# Shaping a minibinder against EspC

The surface this binder covers is a largely nonpolar face formed by the target's helices, with a loop near the N-terminus running along one side. The target is the excreted virulence factor EspC from Kitasatospora, possibly just one domain of it. All structures and binding outcomes here are computational estimates, and none has been measured.

Target sequence: MQDGYRVHPEALDRYAAQLEQASERVLQIMSSLGSIEIPSNAFGLLPDAHGLYTSYQEHHDADLQNCSDLSQLLMDTAEGLSGTAEGYRNIDFDVVRTMEVIPA

Starting binder, 73 residues: SPSFFEVARDLLRGRTPSDETLRSALERARRRAERAGDTDLVDLTDDALEQVDRGRPHEPFPAGVILMVAAVQ

At the outset, the binder's helices 1 and 4 lie against target residues including L70, L73, L74, T77 and L81. Helix 3 and the preceding loop meet the target's Y5, V7, A11, R14 and Y15. Each trial mutates the incumbent, meaning the best design so far.

## Trial 1: D38Y/Q51W/V69Y

This trio is predicted to be strongly deleterious. Binder D38 originally forms a salt bridge with target R14 and a hydrogen bond to Y15. Binder V69 also rests on that tyrosine, while Q51 has no stable partner. Three new aromatics may crowd the interface, but the variant has no reliable docking arrangement to inspect.

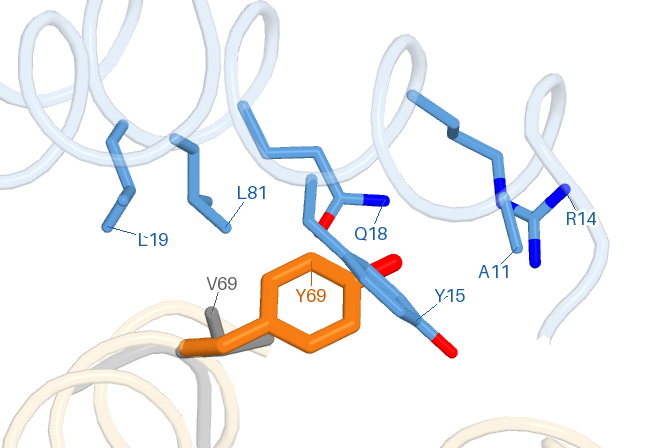
V69Y laid onto the earlier pose near target Y15, Q18 and L19, with the old side chain gray, the new one orange and target residues blue. The close-ups each come from a single predicted structure, whose polar contacts are dashed; the text counts only contacts that most of the models share.

## Trial 2: E6S

E6S is predicted to be neutral, and the starting design stays. Neither glutamate nor serine holds a contact with the target, which probably explains the indifference.

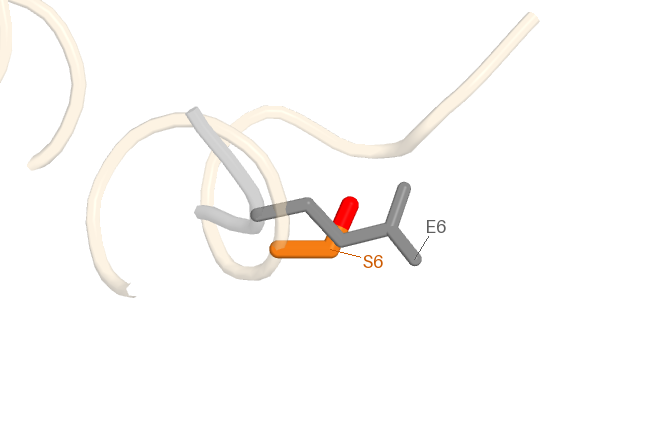
E6S, with no target residue near enough to draw.

## Trial 3: D38N/D47E/E50D

The variant ranks far worse. Asparagine removes the charge that binder D38 offers target R14, and glutamate lengthens binder D47 where it meets target Y5. Binder E50 has no regular contact to lose. These look like conservative mutations, yet no convincing complex emerges, and the cause cannot be assigned to any one.

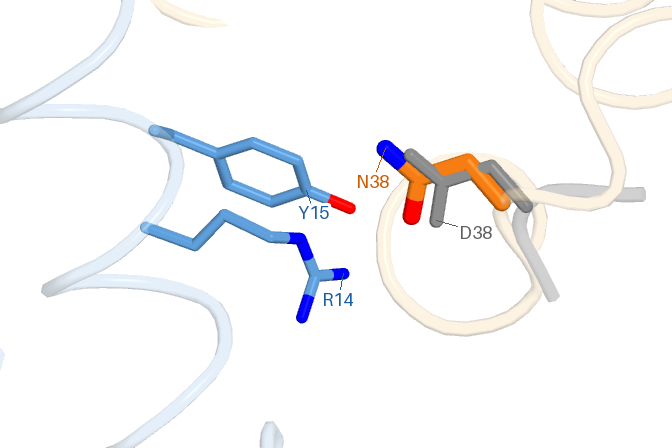
D38N laid onto the earlier pose beside target R14 and Y15.

## Trial 4: L44F/T45A/M68L

This combination is predicted to be beneficial and becomes the incumbent. Binder L44 contacts target V7, whereas the larger phenylalanine reaches Y5 and M99. Leucine at binder 68 keeps methionine's hold on target L73, L74 and T77, and position 45 stays off the interface.

The binder also repositions. Its L41 now leans on target Y15, F61 meets target G80, and D47 hydrogen-bonds to the backbone of target R6. Better nonpolar filling is a plausible explanation, though the three mutations share the credit.

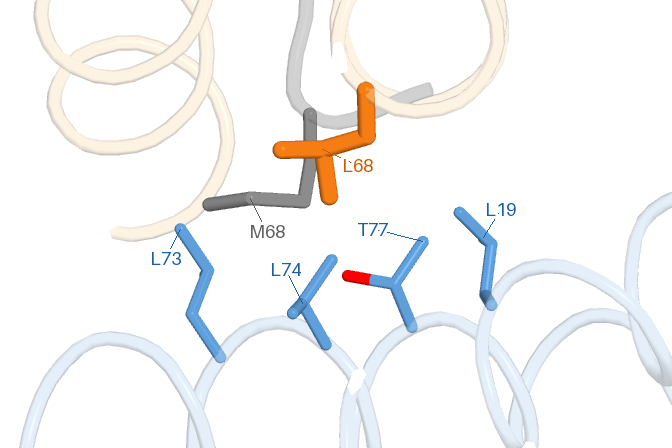
M68L among target L19, L73, L74 and T77.

## Trial 5: F5Q/A48G/L68K

These mutations rank far worse, with no dependable placement on the target. Glutamine replaces a binder ring lying on target L70 and L73, and lysine puts a charge where binder L68 fits against target leucines. Glycine removes the methyl that meets target Y5 and may loosen helix 3. All three plausibly hurt.

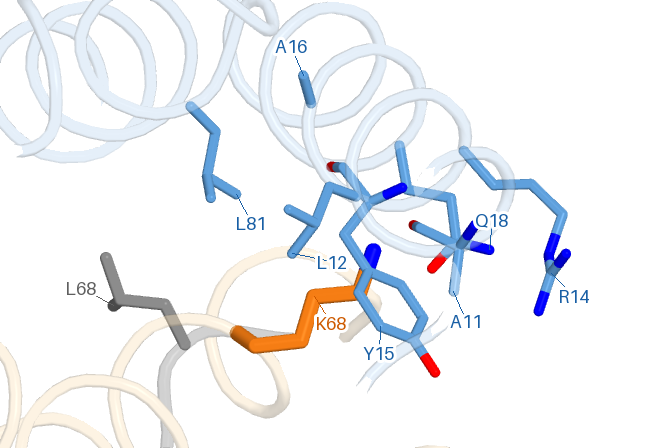
L68K laid onto the earlier pose, with target L12, Y15 and L81 among the residues drawn.

## Trial 6: L41W/F44W/F61S

The predicted effect is severely deleterious. Tryptophans replace binder L41, which sits on target Y15, and F44, which sits on target Y5 and M99. Serine strips away the ring covering target G80 and L81. Crowding in one place and a gap in another could be responsible, but the modelled complex is too uncertain to say.

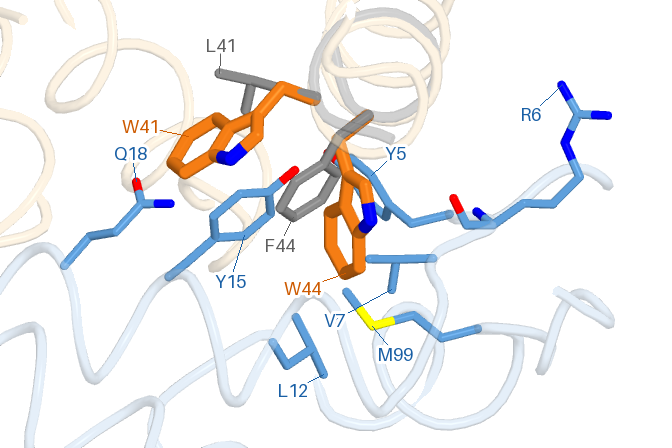
F44W and L41W laid onto the earlier pose near target Y5, V7 and Y15.

## Trial 7: F44V/R56F/F61M

This set ranks worse. Valine at binder 44 loses the contacts with target Y5 and M99, while methionine at 61 leaves target G80 and L81 for Y15 as the binder shifts. Binder 56 goes from grazing target D3 to no lasting contact. Losing two interface rings likely outweighs the packing gained elsewhere.

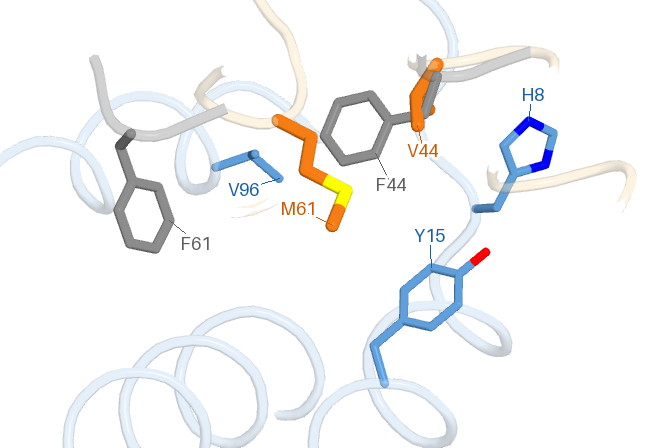
F61M and F44V near target H8, Y15 and V96, with the old binder laid onto the new pose.

## Trial 8: F4L

F4L ranks about level with the incumbent and is not kept. Neither side chain engages the target. The pose moves, with binder L68 gaining target L19 while binder F44 and D47 let go of target Y5, to no clear net effect.

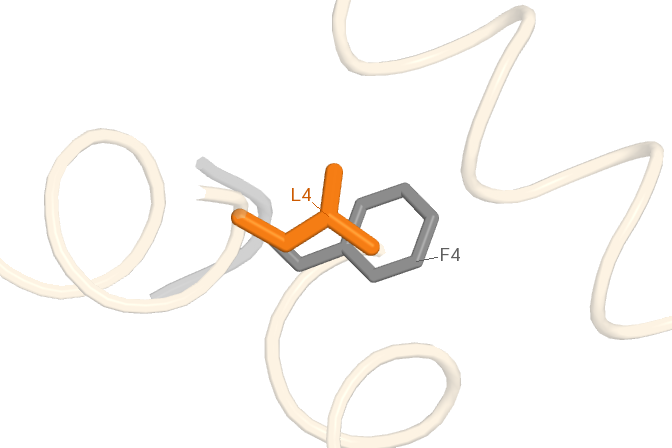
F4L, too far from the target for any of its residues to appear.

## Trial 9: R56L/F61V/Q73N

A large deleterious effect is predicted. Valine at binder 61 no longer reaches target G80 and L81, and in the altered pose binder D47 loses target Y5 and R6. Binder R56 and Q73 have only glancing contacts to begin with, so the missing ring is the leading suspect, though it is not tested alone.

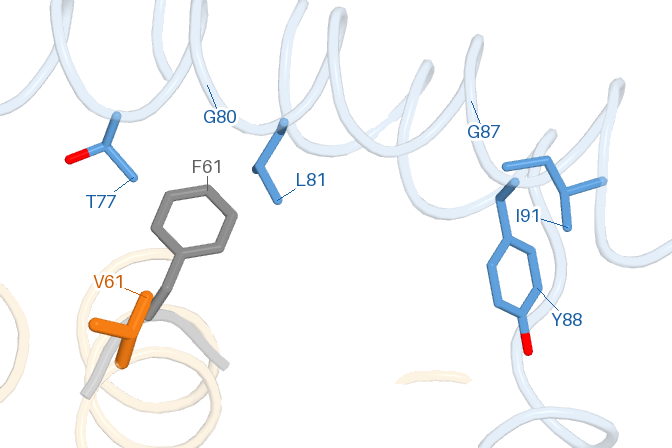
F61V near target T77, G80 and L81.

## Trial 10: H58V/P62F

The pair ranks better and is carried forward. Binder P62 already contacts target Y5, and phenylalanine keeps that contact while extending to T84. Valine at binder 58 just brushes the same tyrosine, where histidine has no steady partner. Binder D43 and D47 also gain contacts with target R6. The improvement may come from fuller coverage of the target's N-terminal loop.

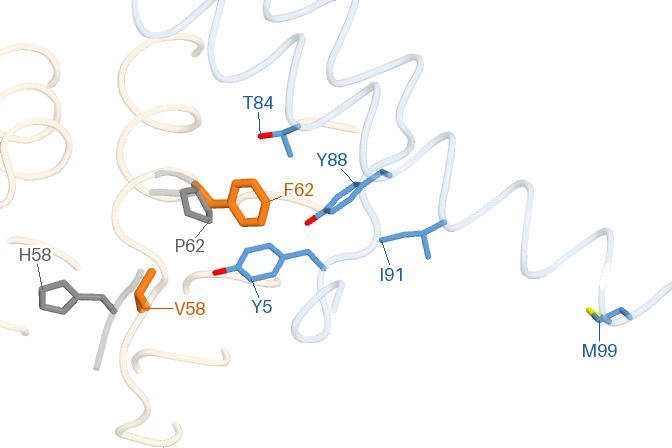
P62F and H58V near target Y5, T84 and Y88.

## Trial 11: D38V

D38V is predicted to be neutral, so the aspartate stays. Valine gives up the hydrogen bond and packing with target Y15, but binder D40 and F44 pick up those roles, apparently compensating. D38 is dispensable in this design, which cautions against blaming it alone for trials 1 and 3.

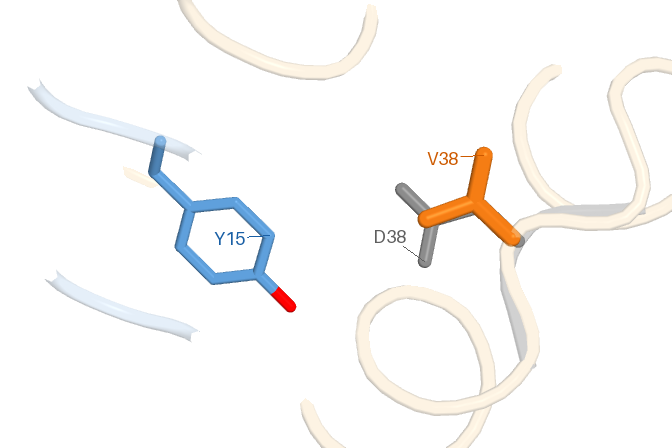
D38V beside target Y15.

## Trial 12: T39D/A48S/E59P

Together these are predicted to be beneficial, giving a new incumbent. Binder A48 and E59 only skim target Y5. Serine now hydrogen-bonds to it and nestles against it, while proline contacts both Y5 and target Q2. Binder Q51 joins in on the tyrosine, and F62 trades target T84 for Q2. Position 39 stays out of contact.

Tyrosine offers both a ring and a hydroxyl, so this mixed polar and nonpolar surround probably suits it.

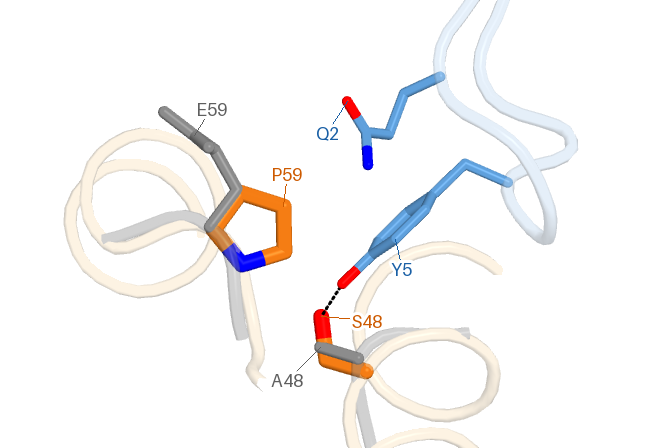
E59P and A48S around target Q2 and Y5.

## Trial 13: F44P

F44P ranks worse. The binder's phenylalanine lies on target Y5 and V7, whereas proline hardly reaches Y5 and R6. The hydrogen bond from binder S48 to target Y5 disappears too. This single mutation supports the value of F44, although proline may disturb helix 3 as well as removing the ring.

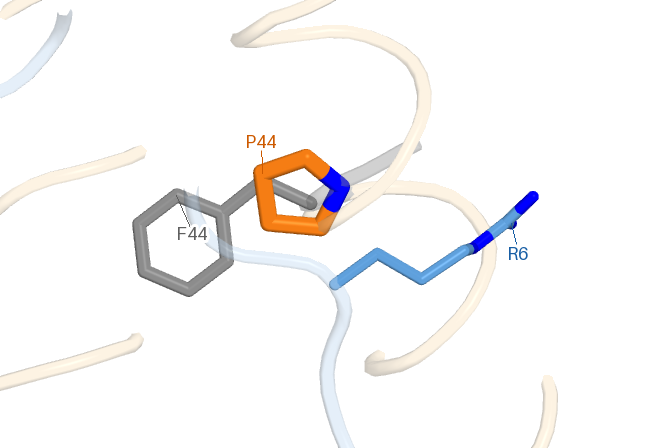
F44P near target R6, with the old binder laid onto the new pose.

## Trial 14: F44W/F62V

The prediction for this pair is deleterious. Tryptophan retains target Y5 and V7 and adds L12 and Y15, while valine keeps target Y5 but loses Q2. The binder shifts, breaking its D43 salt bridge to target R6 and its S48 and Q51 contacts with target Y5. Extra reach at one position seemingly does not repay a disrupted network, and either mutation could cause the disruption.

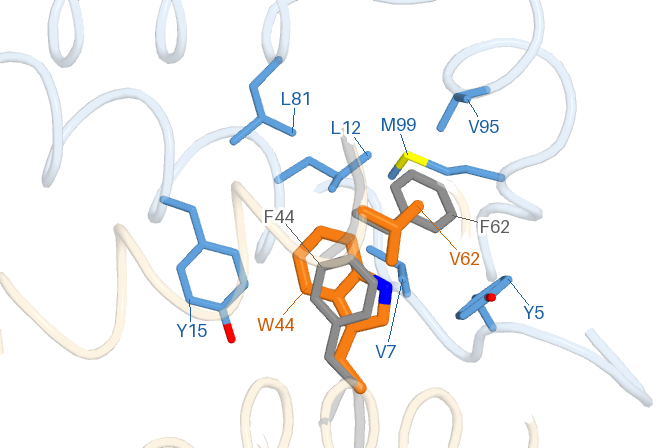
F44W and F62V near target Y5, V7, L12 and Y15, with the old binder laid onto the new pose.

## Trial 15: F5I

F5I ranks better and takes over as incumbent. Both side chains contact target L70. Elsewhere, binder F44 gains target L12 and binder V72 loses target L19. Isoleucine may fit this nonpolar spot more comfortably, but the contacts do not clearly explain the gain.

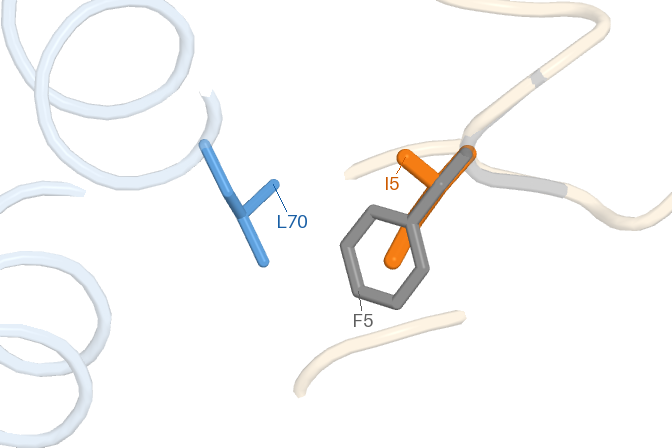
F5I against target L70.

## Trial 16: L41Q/L68I

This variant ranks far worse and is dropped. Binder 41 abandons target Y15 for A11, R14 and a hydrogen bond to Q18. Isoleucine, branched nearer the backbone than leucine, loses the snug fit on target L73, L74 and T77 and only grazes L19 and L74. The displaced pose also brings binder D40 close to target E10, a like charge. The new hydrogen bond appears to be poor compensation for the lost packing.

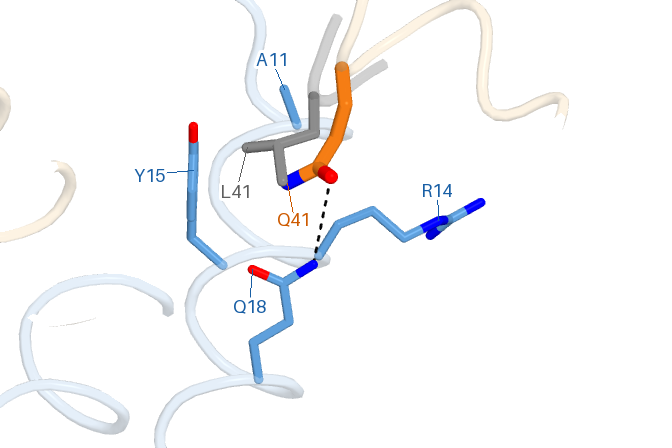
L41Q near target A11, R14, Y15 and Q18, with the old binder laid onto the new pose.

## What the predictions favor

The best design comes from trial 15 and carries F5I/T39D/L44F/T45A/A48S/H58V/E59P/P62F/M68L. It ranks far better than the start, with a confidently modelled interface.

Final sequence: SPSFIEVARDLLRGRTPSDETLRSALERARRRAERAGDDDLVDFADDSLEQVDRGRPVPPFFAGVILLVAAVQ

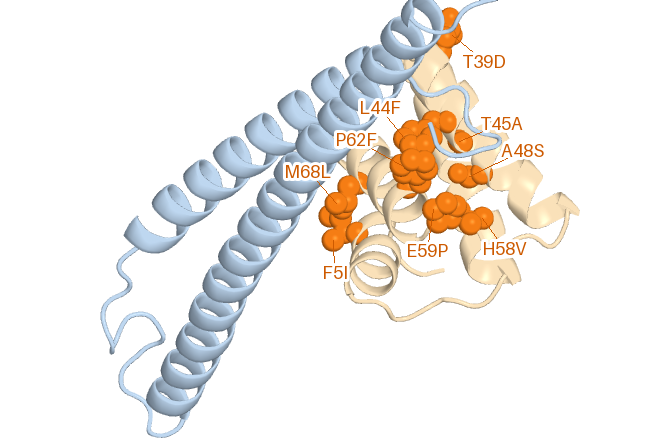
The final complex, with the target pale blue, the binder pale orange and side chains that differ from the start as orange spheres.

On the target's helices, the predictions favor well-fitted nonpolar side chains. Binder I5 covers target L70, binder L68 covers target L73, L74 and T77, and binder F61 covers target G80 and L81. Binder L41 and V69 hold target Y15.

At the N-terminal loop, they favor enclosing target Y5 with the binder's F44, P59 and F62, plus a hydrogen bond from S48. Acidic binder side chains suit the nearby arginines, with D43 and D47 pairing with target R6, and D40 with target R14. Binder positions 4, 6 and 38 each tolerate the single mutation tried there.

The changes to avoid are shrinking binder 44 or 61, placing tryptophan at 44, and replacing the leucines at 41 and 68 with polar or differently shaped residues. Apart from F44P, those warnings rest on combined mutations, so they are firmer as a pattern than for any individual position.